Side chain changes in a minibinder against a bacterial DUF86 protein

The surface this binder covers, on a bacterial DUF86 domain-containing protein, is made of helices and adjoining loops that mix charged and hydrophobic side chains. The 73-residue minibinder lays two helices across it.

Target sequence: MSRRDPLIRVHHMLGNAREAVNMVRGRSRNDLETDRMLNLALVRLMEVIGEAAARVPADFQAGYNQVPWRDIADLRNRLIHGYDAINFDILWTIIQDDLPPLIRHLEAIVSEKT

Starting binder: GPEARELSPLGAHLLRQVMSAYLASDDPARNRELMRDVEEYYQRFLEEYDSERSVRLLRRMYREFREAVRAAQ

Structure prediction before any mutation:
């Protein structure tokens, strides 16, 4: 895996995290629960972020240990662990509280490498 | 030894998600699967996040989960 390829994965994580944050702008926690198109799209964005993180090479991950790479990769499998059992309070918390710091860390990686 | 690792806020939220899914489910087969997932996450997190603070938090989360399971029976 070339060193340029990890930055492609980081850019994918960043773009999809920004999209998720943007999709909830002006929305309420209740909208997540009642708007099925919104909650399915957000869950899909979390999966794509997780898939991209899982494909970042371990040596690249080791250079940026403030990013919780393995926990991000787990978004791929754990938010949808039952299509009828999503806790929307927790999904809301992830998007509101966990994605913005992740975005800042990923932006710092991109800035450092450019 | 190596520097102790802290449980991430995201990791804590993911564990809470699986615990919450278990508590919300009324399907016995689904419940067995979800409990297996809770225990796999819990054990993996204890191995990965070994700071004293993280271990205390994980044990508190798991204890509170088990208390909630009993209360729902």
């Amino acid at each position: 895996m070339s060193r340029r390829d990890p930055l492609i994965r980081v850019h994918h994580m960043l773009g999809n995290a920004r999209e998720a944050v943007n999709m909830v702008r002006g929305r309420s926690r209740n909208d997540l629960e009642t708007d099925r198109m919104l909650n399915l799209a957000l869950v899909r964005l979390m999966e794509v972020i997780g898939e991209a993180a899982a494909r970042v090479p371990a040596d690249f991950q080791a250079g940026y240990n403030q990013v919780p790479w393995r926990d991000i990769a787990d978004l791929r499998n754990r938010l949808i662990h039952g299509y009828d059992a999503i806790n929307f309070d927790i999904l809301w918390t992830i998007i509101q509280d966990d994605l913005p710091p992740l975005i800042r860390h990923l932006e710092a990686i991109v800035s450092e490498k450019t | 030894g190596p520097e102790a690792r802290e449980l991430s806020p995201l990791g804590a939220h993911l564990l809470r998600q699986v615990m919450s899914a278990y508590l919300a489910s009324d399907d016995p087969a689904r419940n067995r699967e979800l409990m297996r997932d809770v225990e796999e996450y819990y054990q993996r997190f204890l191995e990965e996040y070994d700071s004293e603070r993280s271990v205390r938090l994980l044990r508190r989360m798991y204890r509170e989960f088990r208390e909630a399971v009993r209360a729902a029976q």

Every structure and every effect on binding described here comes from computation, with nothing measured at the bench. Each mutant is made from, and compared with, the best binder so far, called the template.

Problem: What does R44W do in the binder's second helix?

Solution: It is predicted to destabilize the complex greatly. Arg44 lies against target Arg70, despite their like charges, and forms a salt bridge with target Asp74. With tryptophan the binder cannot be placed reliably, perhaps because a bulky neutral ring cannot replace that bridge.

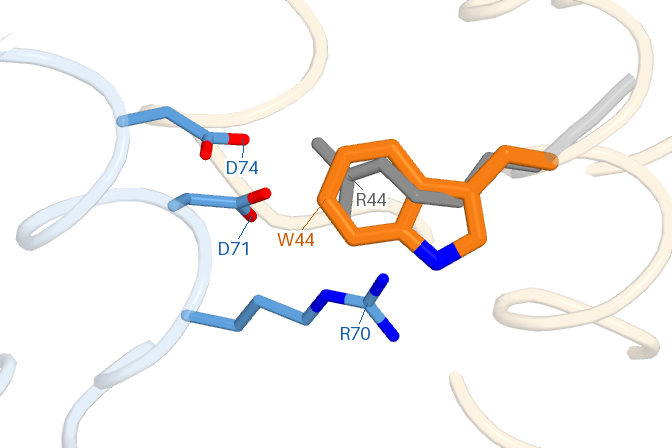
R44W laid onto the template's pose, with the old side chain gray, the new one orange, and target Arg70, Asp71 and Asp74 blue. Only one of the repeated predictions is pictured each time, with dashes for its possible hydrogen bonds; the description keeps to bonds found in a majority of the models.

Problem: How does E48M fare, one turn further along?

Solution: Expect a much weaker binder. Glu48 pairs with the positive charge of target Arg70. Methionine offers similar length without the charge, a likely reason why no dependable binding pose emerges.

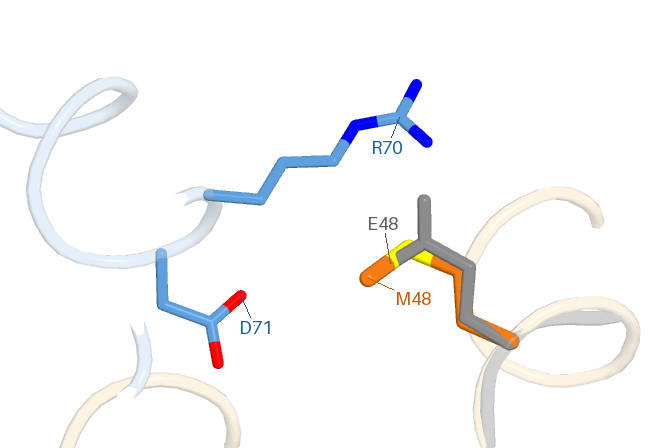
E48M laid onto the template's pose beside target Arg70 and Asp71.

Problem: What follows from Y41L, also in the second helix?

Solution: This mutation is predicted to stabilize the complex, and it enters the template. Tyr41 touches target Asp74 and Arg78 and hydrogen bonds to the latter, while leucine keeps only the packing against Arg78. A smaller side chain may fit better along the arginine's hydrocarbon stem.

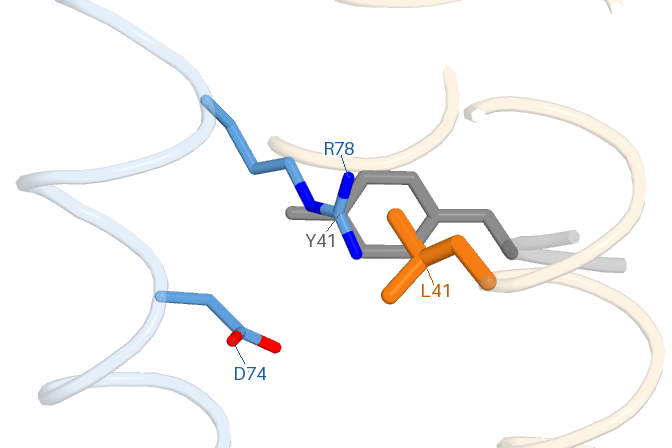
Y41L with target Asp74 and Arg78.

Problem: What happens when Q17L and Y49V come together?

Solution: The mutant is expected to be a stronger binder, and both mutations carry forward. In the first helix, Gln17 touches target Ile86 and Ile90 and hydrogen bonds to the backbone of Asn87. Leucine retains just Ile90, a natural hydrophobic partner. In the binder's loop, Val49 gives up tyrosine's hydrogen bond to target Asp71, which gains a salt bridge with binder Arg44. Neither mutation can take sole credit.

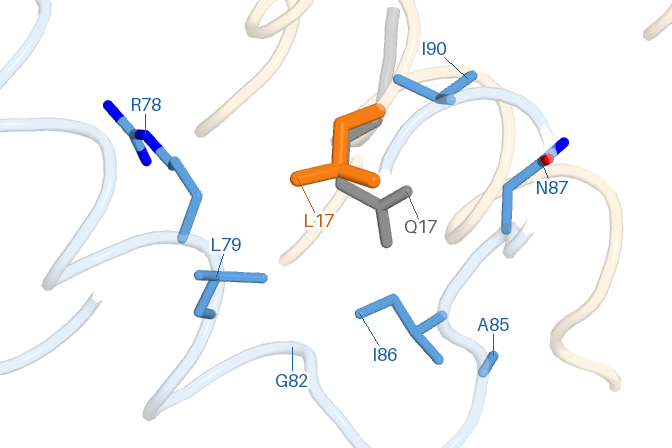
Q17L with nearby target residues, including Ile86, Asn87 and Ile90.

Problem: How does V18D, in the first helix, affect the complex?

Solution: Marked destabilization is predicted. Val18 rests against target Arg78, and aspartate keeps that contact while adding a salt bridge. Binder Leu14, however, loses touch with target Asp74. Stripping water from the new carboxylate may cost more than the bridge repays.

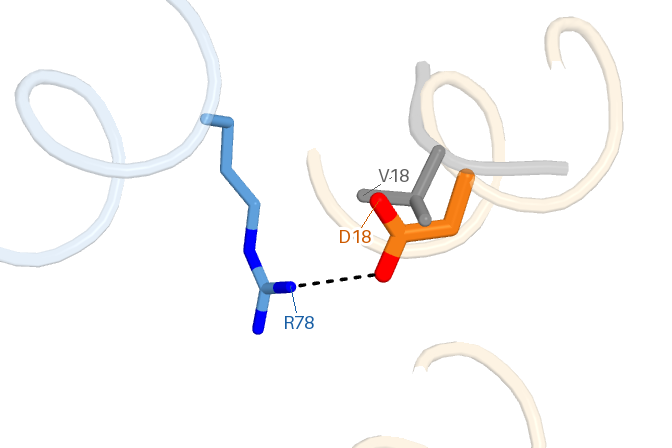
V18D beside target Arg78.

Problem: What comes of pairing L17V with L41Y?

Solution: This pair is expected to make a far weaker binder, with no trustworthy pose. Valine shortens the side chain that meets target Ile90, and tyrosine undoes the earlier change beside target Arg78. Either could contribute.

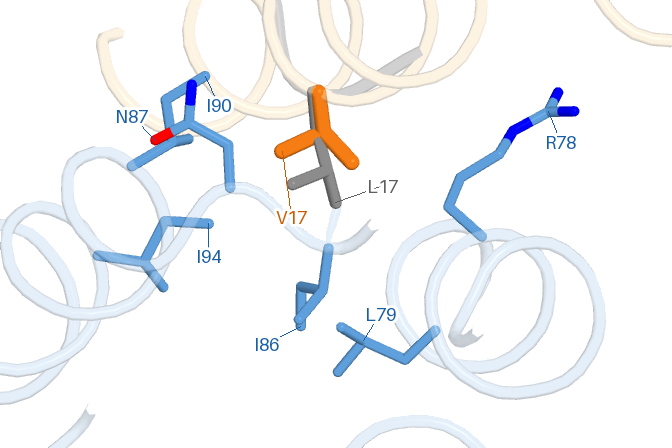
L17V laid onto the template's pose near target Leu79, Ile90 and Ile94.

Problem: What do L14F and A21E do to the first helix's fit?

Solution: Together they are predicted to destabilize the complex severely. Leu14 nestles among target Asp71, Asp74, Leu75 and Arg78, while Ala21 grazes target Ala85. Both replacements are larger, so crowding is plausible, but the mutant's placement is too uncertain to tell.

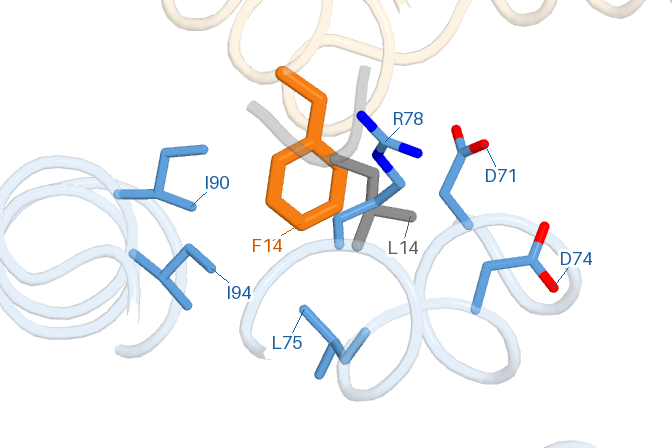
L14F among target residues including Asp71, Asp74, Leu75 and Arg78.

Problem: How does L14M compare with the template?

Solution: It is expected to be a weaker binder. Methionine keeps most of leucine's partners but loses target Asp74. Despite some new contacts elsewhere, binder Leu10 and His13 part from target Ile94, and binder Ser20 loses its hydrogen bond to target Asn87. Leucine's shape may help seat the whole helix.

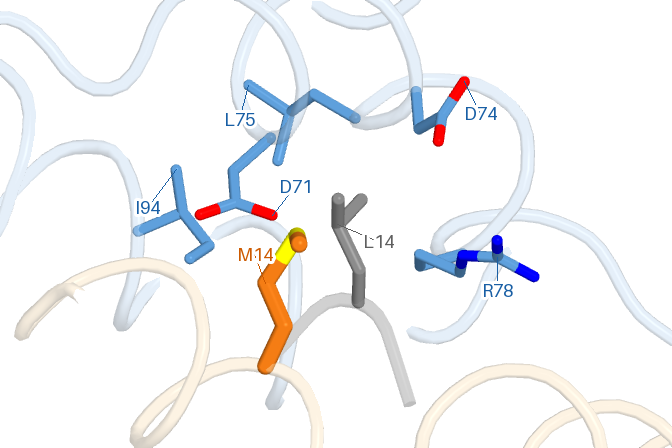
L14M with target Asp71, Asp74, Leu75, Arg78 and Ile94.

Problem: What is the effect of P9R, at the start of the first helix?

Solution: The prediction is a much less stable complex. Pro9 only brushes target Asp98, whereas arginine hydrogen bonds to the backbone of target Asp97. Farther off, binder Arg30 loses its bond to the backbone of target His81. Proline may matter mainly for shaping the helix's first turn.

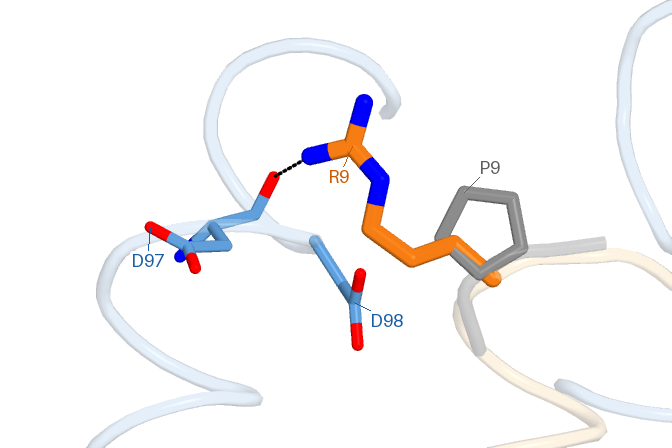
P9R near target Asp97 and Asp98.

Problem: Where does V18A leave the binder?

Solution: Predicted stability is essentially unchanged, and the template keeps valine. Alanine scarcely reaches target Arg78, so valine's packing there seems dispensable. This suggests that V18D suffers from adding aspartate more than from removing valine.

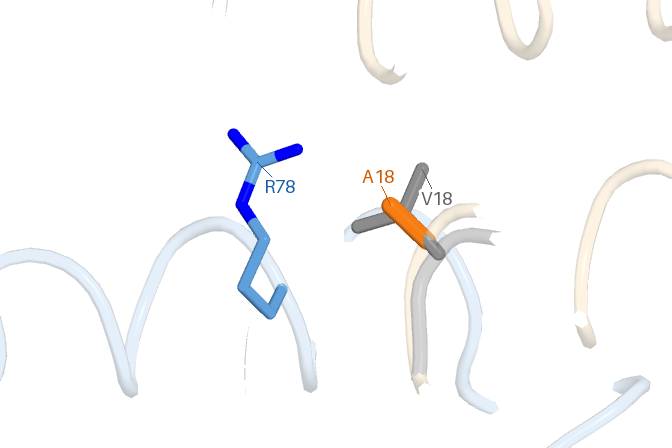
V18A beside target Arg78.

Problem: What does L10P do?

Solution: It is predicted to destabilize the complex sharply, and no reliable pose remains. Leu10 fits among target Asp71, Ile72, Ile94 and Asp98. Proline probably cannot fill that space, and its ring may also distort the backbone.

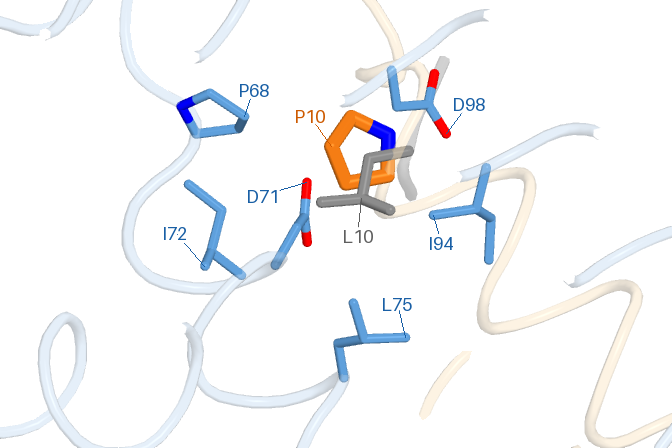
L10P laid onto the template's pose near target Asp71, Ile72, Ile94 and Asp98.

Problem: How does the interface respond to E48D?

Solution: A stronger binder is expected, and Asp48 joins the template. The shorter acid keeps the salt bridge to target Arg70 but no longer sits close to the negative charge of target Asp71. Read alongside E48M, this suggests keeping the attraction while easing the repulsion.

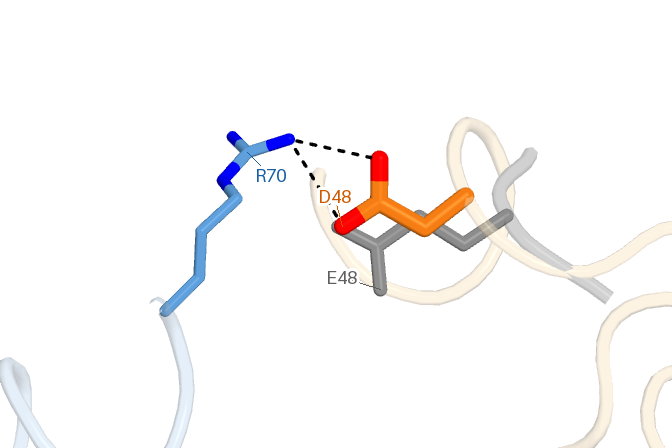
E48D beside target Arg70.

Problem: What results from R16M combined with V49Y?

Solution: The combination is predicted to destabilize the complex. Binder position 16 hardly meets target Ile90 with either side chain. Tyr49 regains its hydrogen bond to target Asp71, but binder Leu17 and Ala21 lose contacts with the target loop at Gly82, Ala85 and Asn87.

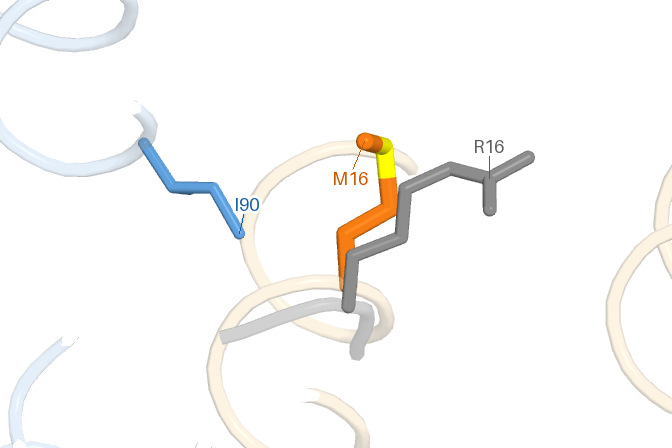
R16M near target Ile90.

Problem: And what does V49Y do alone?

Solution: It too is expected to give a weaker binder. The same hydrogen bond appears and the same loop contacts vanish, so those changes do not require R16M. Accommodating the ring may shift the binder in this template.

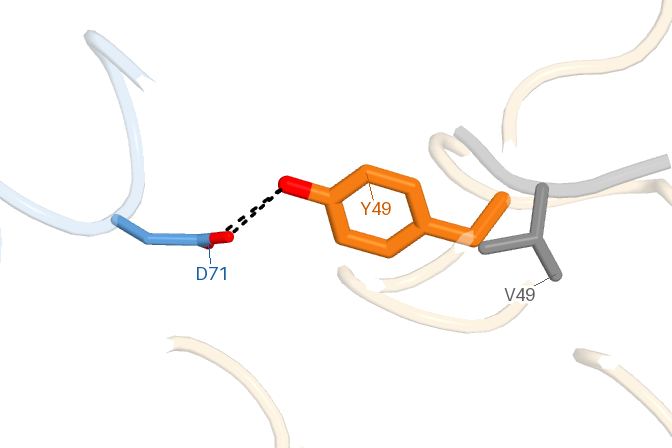
V49Y beside target Asp71.

Problem: How does E40L fare in the second helix?

Solution: Destabilization is predicted. Glu40 forms a salt bridge with target Arg78, while leucine finds no lasting partner on the target. Losing that charge pair is the simplest explanation.

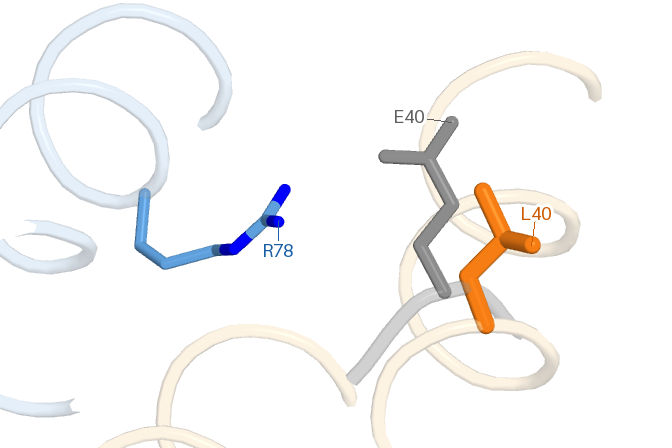
E40L near target Arg78.

Problem: What happens when F45L accompanies V49Y?

Solution: The pair is predicted to stabilize the complex, and both enter the template. Tyr49 now packs against target Asp71 as well as hydrogen bonding to it, and binder Arg44 gains a bond to the backbone of target Arg70. Since V49Y alone is unfavorable, F45L makes the difference here. Position 45 only skims target Asp71 before and after, so leucine may act by making room for its neighbors.

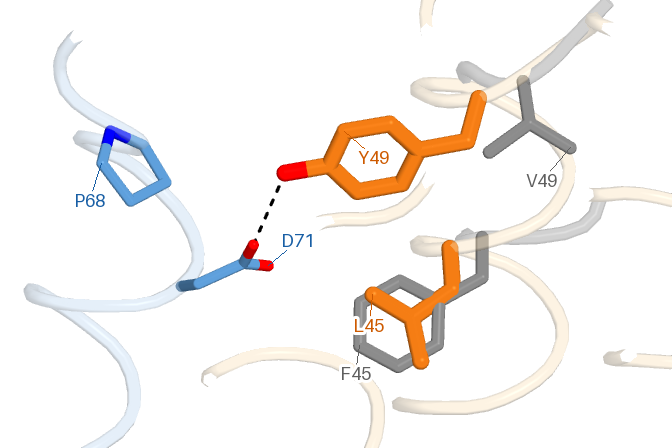
V49Y and F45L with target Pro68 and Asp71.

Problem: What is the combined effect of D37L and E40R?

Solution: The mutant is expected to be a weaker binder. Both original acids form salt bridges with target Arg78, and Asp37 also hydrogen bonds to target His81. Leu37 instead touches target Asn77 and Leu79, while Arg40 makes no consistent contact. The lost charge pairs probably outweigh the new packing, though the two mutations' shares are unknown.

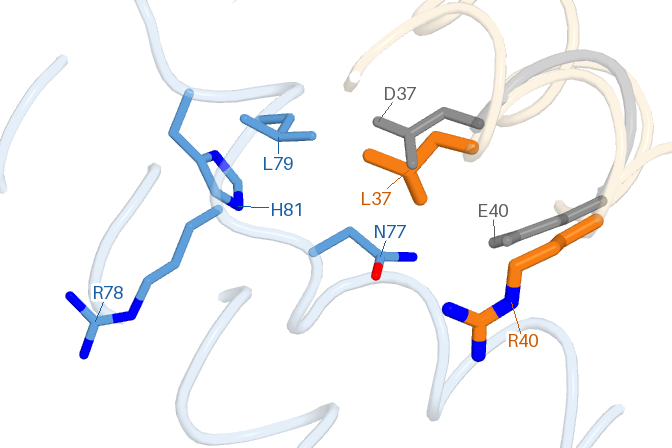
D37L and E40R with target Asn77, Arg78, Leu79 and His81.

The best design overall carries Q17L, Y41L, F45L and E48D, with binder position 49 back at tyrosine. It is expected to be a much stronger binder than the start, and its interface is modelled with confidence.

Final binder: GPEARELSPLGAHLLRLVMSAYLASDDPARNRELMRDVEELYQRLLEDYDSERSVRLLRRMYREFREAVRAAQ

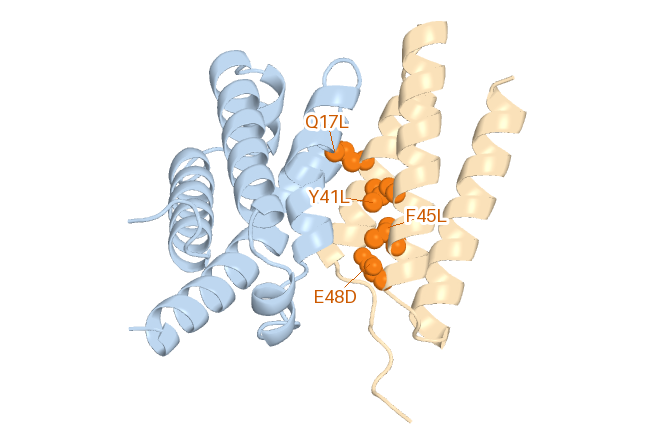
The final complex, with the target pale blue, the binder pale orange, and side chains that differ from the start as orange spheres.

For this target, the predictions favor well-fitted hydrophobic side chains on the binder's first helix: Leu10 against target Ile72 and Ile94, Leu14 beside target Asp71, and Leu17 against target Leu79 and Ile90. Binder His13 and Ser20 add hydrogen bonds to target Asp98 and Asn87.

On the second helix they favor complementary charges, with Asp37 and Glu40 facing target Arg78, Arg44 bridging target Asp71 and Asp74, and the short Asp48 meeting target Arg70. Leucine suits binder position 41, and Tyr49 is favored when Leu45 accompanies it.

The predictions argue against removing those charges, replacing binder Pro9 with arginine, or putting proline at binder position 10, methionine at 14 or aspartate at 18. An added salt bridge or hydrogen bond is not enough in these models, where several mutants gain one and still fall behind the template.